Side-chain swaps in an antibody Fv against a DUF3375 family protein

The target was a DUF3375 family protein from Gammaproteobacteria, possibly a single domain of it. The site lay mainly on two helical stretches and the loop between them.

Target sequence: MKQRARIARYRTLREQPLWKLLAADQAPEVIGLLQTLLLDSERRLPASVLHERLQRMLDELNVDQLLRELPRTAQVYIAHWLTQGWLERRLPEGAQQEEYELSTQAIQAIRFADGLEWTVRI

Starting Fv: VH: EVQLVESGGGLVQPGGSLRLSCAASGFTSTIYEDHWVRQAPGKGLEWVASIFHHDGSTYYADSVKGRFTISADTSKNTAYLQMNSLRAEDTAVYYCARIVYDFDKDYYDEREYWGQGTLVTVSS VL: DIQMTQSPSSLSASVGDRVTITCRASQDIYYYLAWYQQKPGKAPKLLIYSATYLESGVPSRFSGSRSGTDFTLTISSLQPEDFATYYCQQFDSSTLLRTFGQGTKVEIK

All structures and binding effects were computed, and none was measured. Numbering runs sequentially along each chain. Each variant was built on and compared with the reference, the best design up to that point.

Heavy-chain Y101M replaced a CDR-H3 tyrosine that lay against target R72 and V76. Predicted affinity decreased sharply. No reliable binding arrangement emerged, suggesting that flexible methionine could not substitute for the broad ring.

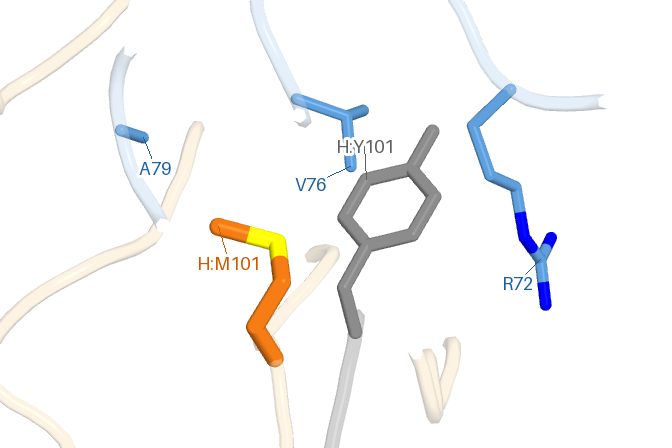
Heavy-chain Y101M near target R72, V76 and A79, with the old side chain gray, the new one orange and target residues blue. The close-ups each come from a single predicted structure, whose polar contacts are dashed; the text counts only contacts that most of the models share.

Light-chain Y31F+Y32R altered CDR-L1, where Y31 touched target N62, Q65 and R68, and Y32 hydrogen-bonded to target Q55 and D59. Predicted affinity decreased. R32 formed a salt bridge with D59 but lost Q55, while F31 retained only R68. The charge pair apparently did not repay the lost contacts.

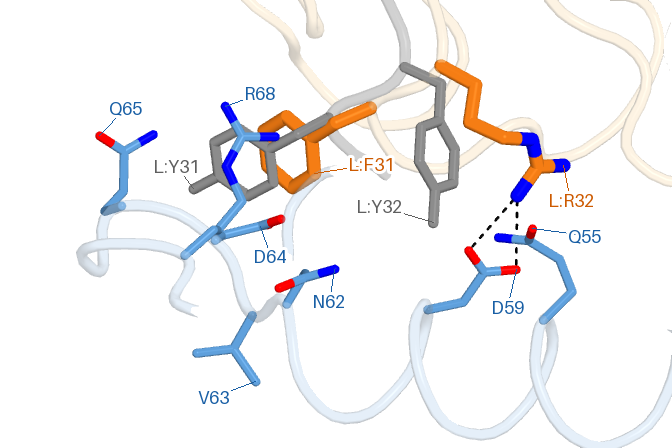
Light-chain Y31F+Y32R near target Q55, D59, N62, Q65 and R68.

Heavy-chain H54M+light-chain L96Y changed a CDR-H2 histidine resting on target A79 and L82 and a CDR-L3 leucine with no consistent contact. Predicted affinity increased, and this became the reference. M54 kept the same neighbors, while Y96 met target Q55, T73 and Q75 and hydrogen-bonded to Q55 and the A74 and Q75 backbone. Tyrosine plausibly filled an unused polar patch, although neither swap was tested alone.

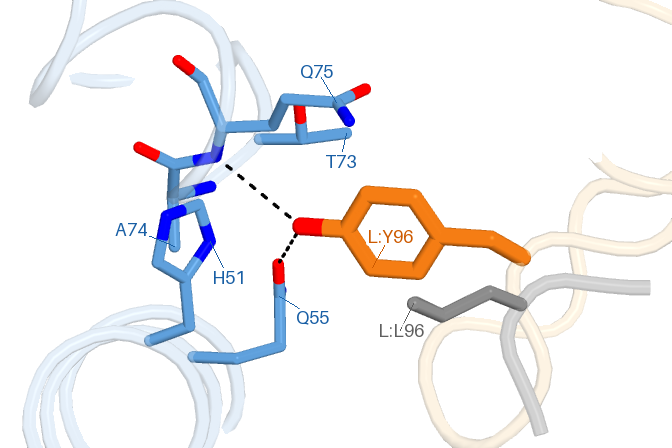
Light-chain L96Y near target Q55, T73, A74 and Q75.

Light-chain Y32V+Y96D replaced tyrosines that both hydrogen-bonded to target Q55, with Y32 also bonding to D59. A large decrease in predicted affinity followed. The complex could not be modelled reliably, perhaps because both replacements were too short to reach these partners.

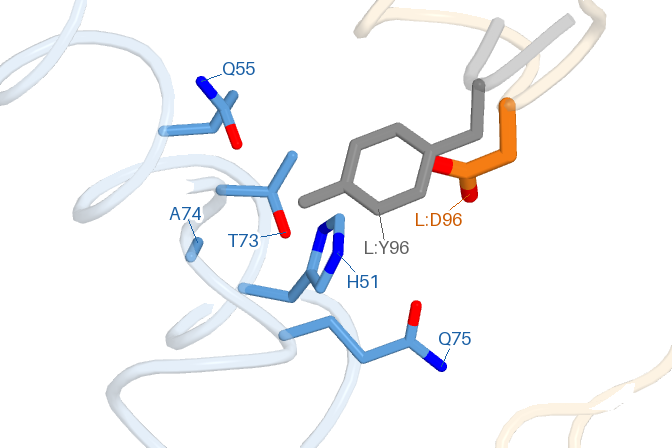
Light-chain Y96D near target Q55, T73, A74 and Q75.

Heavy-chain Y101F+light-chain Y31K removed the hydroxyl from the ring on target R72 and V76 and replaced the ring on target N62 and R68. Predicted affinity decreased steeply. F101 kept its neighbors, whereas K31 moved to a salt bridge with target E69. Lysine may have been poorly suited beside positive R68, but the missing hydroxyl could also have mattered.

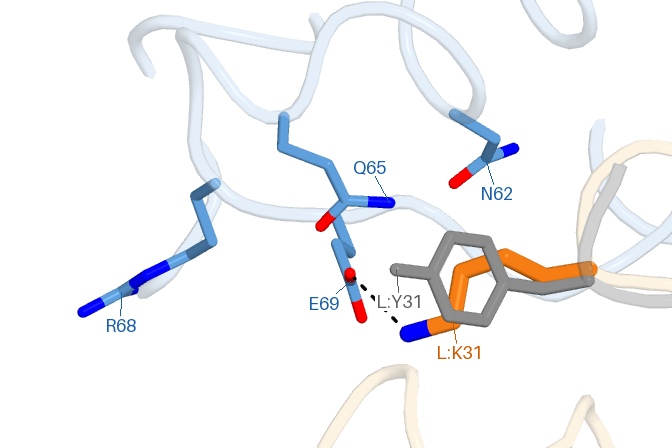
Light-chain Y31K near target N62, R68 and E69.

Heavy-chain Y108S+light-chain Y31K paired the same lysine swap with shortening of a CDR-H3 residue that grazed target P71 and R72. Again, predicted affinity decreased, though less severely. S108 made no lasting contact, and K31 only brushed target D64. Lysine's different placement in the two variants suggested that it had no settled partner.

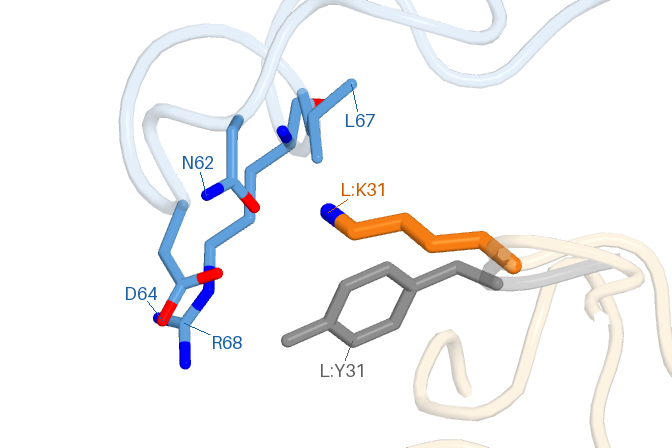
Light-chain Y31K near target N62, D64 and R68.

Light-chain S50L+Y96H changed a CDR-L2 serine with a backbone hydrogen bond to target R68 and the tyrosine spanning target Q55 and T73 to Q75. Predicted affinity was essentially unchanged, so the reference stayed. L50 kept the bond and added packing against target P71, while H96 touched only Q75. A gain may have offset a loss.

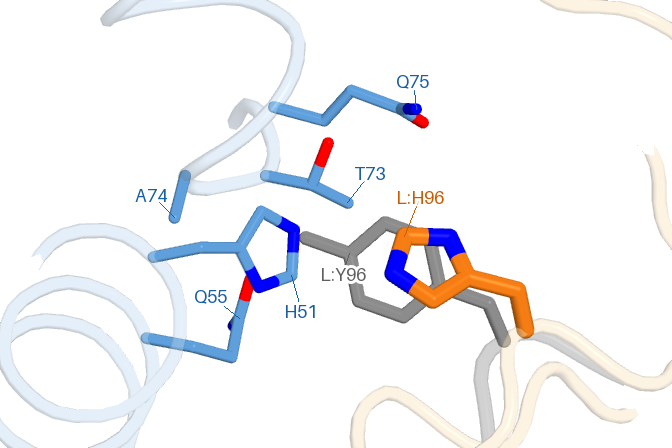
Light-chain Y96H near target Q55, T73, A74 and Q75.

Heavy-chain F103L reduced a CDR-H3 side chain that contacted target R72, V76 and H80. Predicted affinity held about level, and the swap was not kept. Leucine made only marginal contact with H80, implying that the ring had contributed little.

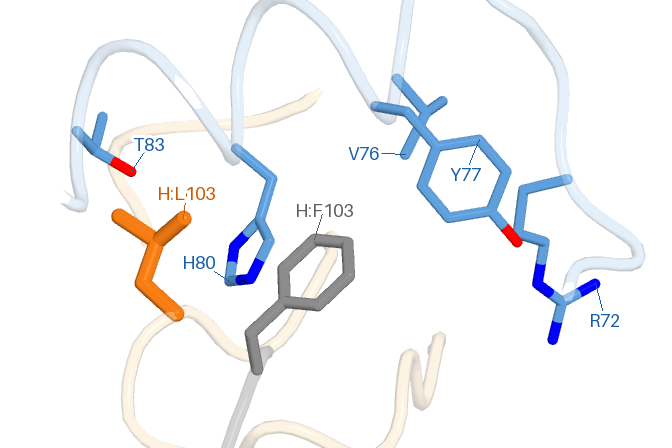
Heavy-chain F103L near target R72, V76 and H80.

Heavy-chain F52M+Y101Q exchanged the CDR-H2 ring on target Q75, V76 and A79 and the ring on target R72 and V76. The decrease in predicted affinity was large. M52 retained only Q75, while Q101 still touched V76 and hydrogen-bonded to R72. Losing both aromatic faces around V76 probably loosened the nonpolar packing.

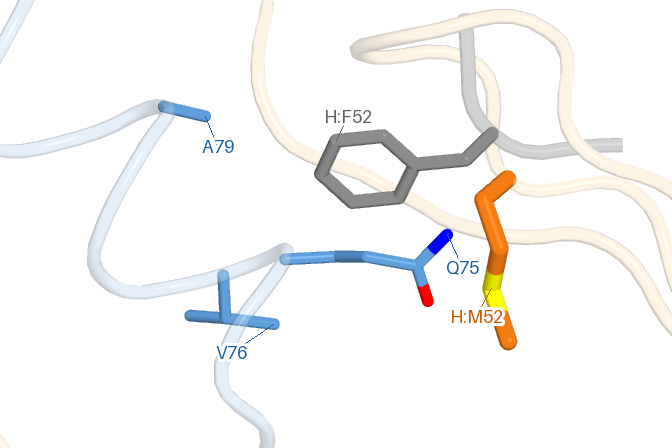
Heavy-chain F52M near target Q75, V76 and A79.

Heavy-chain Y101E+light-chain Y30N changed the tyrosine on target R72 and V76 and a CDR-L1 tyrosine on target D59 and V63. Predicted affinity decreased. E101 kept its neighbors and formed a salt bridge with R72, while N30 bonded to the D59 backbone but left V63. The new polar links seemingly fell short of replacing the rings.

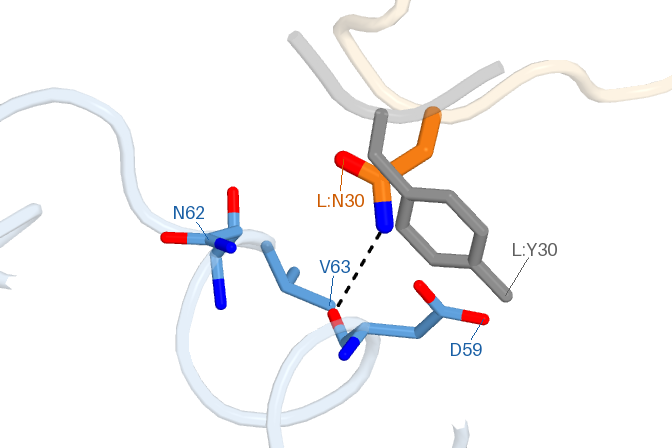
Light-chain Y30N near target D59, N62 and V63.

Heavy-chain M54I introduced branching at the residue lying on target A79 and L82. The result was a decrease in predicted affinity. Isoleucine kept A79 and made a backbone hydrogen bond to target R89 but lost L82, possibly because it was shorter and stiffer.

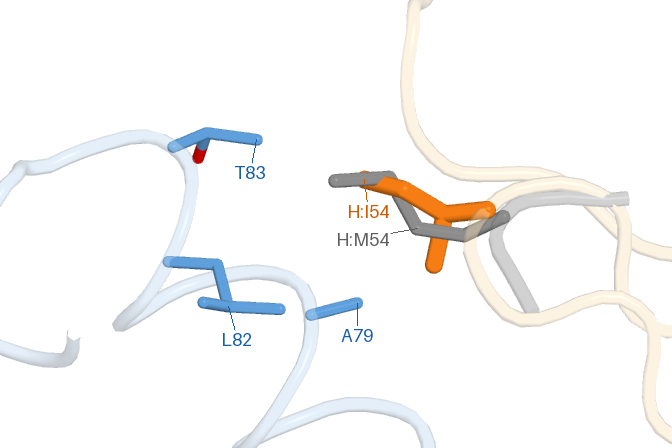
Heavy-chain M54I near target A79, L82 and T83.

Heavy-chain S57N+Y108D changed residues that only skimmed the target, CDR-H2 S57 at Q75 and Y108 at P71 and R72. Predicted affinity increased, making this the reference. N57 remained marginal, but D108 formed a salt bridge with R72 and a hydrogen bond to target Y77, and heavy-chain D55 gained a bond to Q75. The acid was the likelier contributor, adding a charge pair at little packing cost, but it was not isolated.

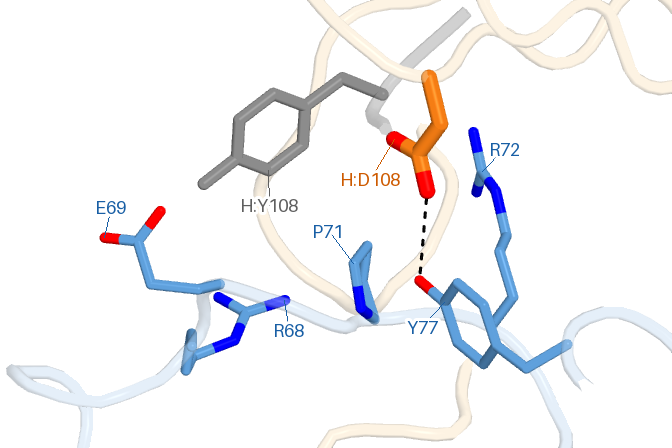
Heavy-chain Y108D near target P71, R72 and Y77.

Heavy-chain I31M+light-chain Y30W altered the CDR-H1 contact with target A79, H80 and T83 and the contact with target D59 and V63. Predicted affinity decreased greatly. With no dependable model of the complex, the cause remained unclear.

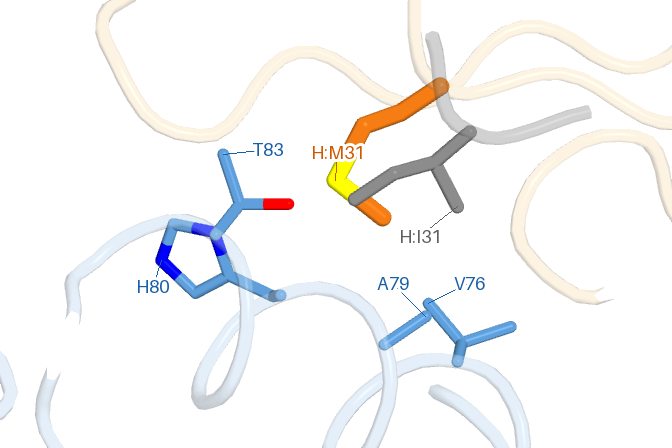
Heavy-chain I31M near target A79, H80 and T83.

Light-chain F91Y added a hydroxyl to the CDR-L3 ring resting on target T73. This decreased predicted affinity. The T73 contact persisted, but light-chain Y96 lost its hydrogen bonds to target H51 and Q55, so the hydroxyl may have disturbed that nearby residue.

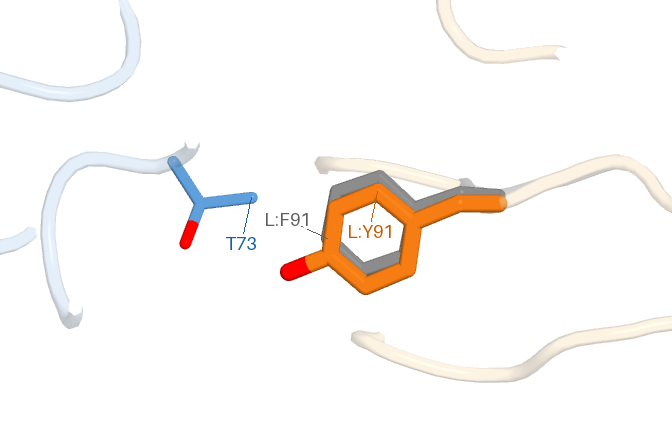
Light-chain F91Y near target T73.

Light-chain Y49L replaced a framework tyrosine lying against target R72. There was little change in predicted affinity, and the reference stood. Leucine scarcely reached R72, suggesting that this contact was dispensable.

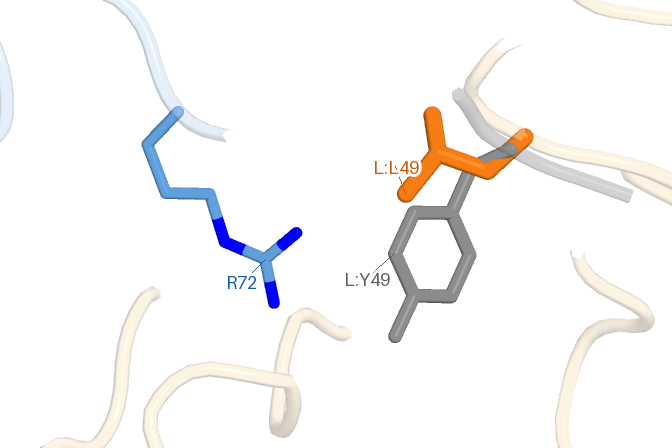
Light-chain Y49L near target R72.

Heavy-chain D55L replaced a CDR-H2 aspartate that touched and hydrogen-bonded to target Q75. Predicted affinity increased, and the swap was kept. Leucine packed against Q75 and target I78, while heavy-chain N57 gained a hydrogen bond to Q75. A nonpolar side chain probably suited the I78 surface better than a charge.

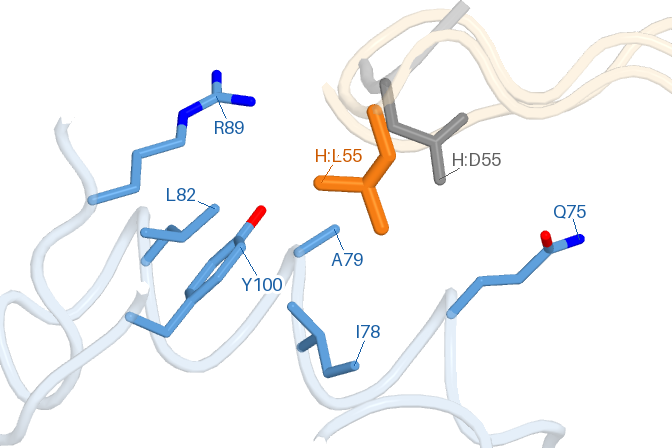
Heavy-chain D55L near target Q75, I78, A79 and L82.

This was the best design overall, with a confidently modelled interface and a large increase in predicted affinity over the start. It carried heavy-chain H54M+D55L+S57N+Y108D and light-chain L96Y.

Final Fv: VH: EVQLVESGGGLVQPGGSLRLSCAASGFTSTIYEDHWVRQAPGKGLEWVASIFHMLGNTYYADSVKGRFTISADTSKNTAYLQMNSLRAEDTAVYYCARIVYDFDKDYDDEREYWGQGTLVTVSS VL: DIQMTQSPSSLSASVGDRVTITCRASQDIYYYLAWYQQKPGKAPKLLIYSATYLESGVPSRFSGSRSGTDFTLTISSLQPEDFATYYCQQFDSSTYLRTFGQGTKVEIK

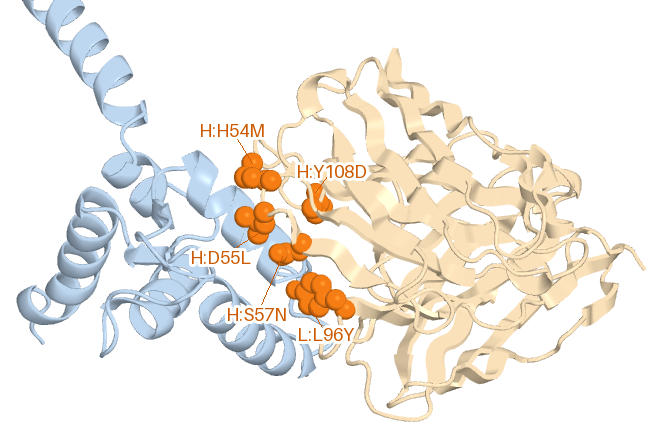
The final complex, with the target pale blue, the binder pale orange and side chains differing from the start as orange spheres.

The predictions favored nonpolar cover of the target helix from Q75 to T83, supplied by heavy-chain I31, F52, M54 and L55. Methionine outperformed isoleucine at 54, and leucine outperformed aspartate at 55. Target R72 and V76 favored tyrosine at heavy-chain 101, since every variant replacing it fared worse, although only methionine was tested alone. Acids suited the surroundings of R72: heavy-chain E110 paired with it, and D108 arrived in an improved variant, though its salt bridge was not evident in the final model.

On the light chain, the predictions favored tyrosines at 30, 31, 32 and 96, combining packing with hydrogen bonds to target H51, Q55, D59 and N62, though this evidence came from paired swaps. Heavy-chain 103 and light-chain 49 tolerated leucine. The changes to avoid were a hydroxyl on light-chain F91 and, less certainly, lysine at light-chain 31 or trading a well-packed tyrosine for a salt bridge.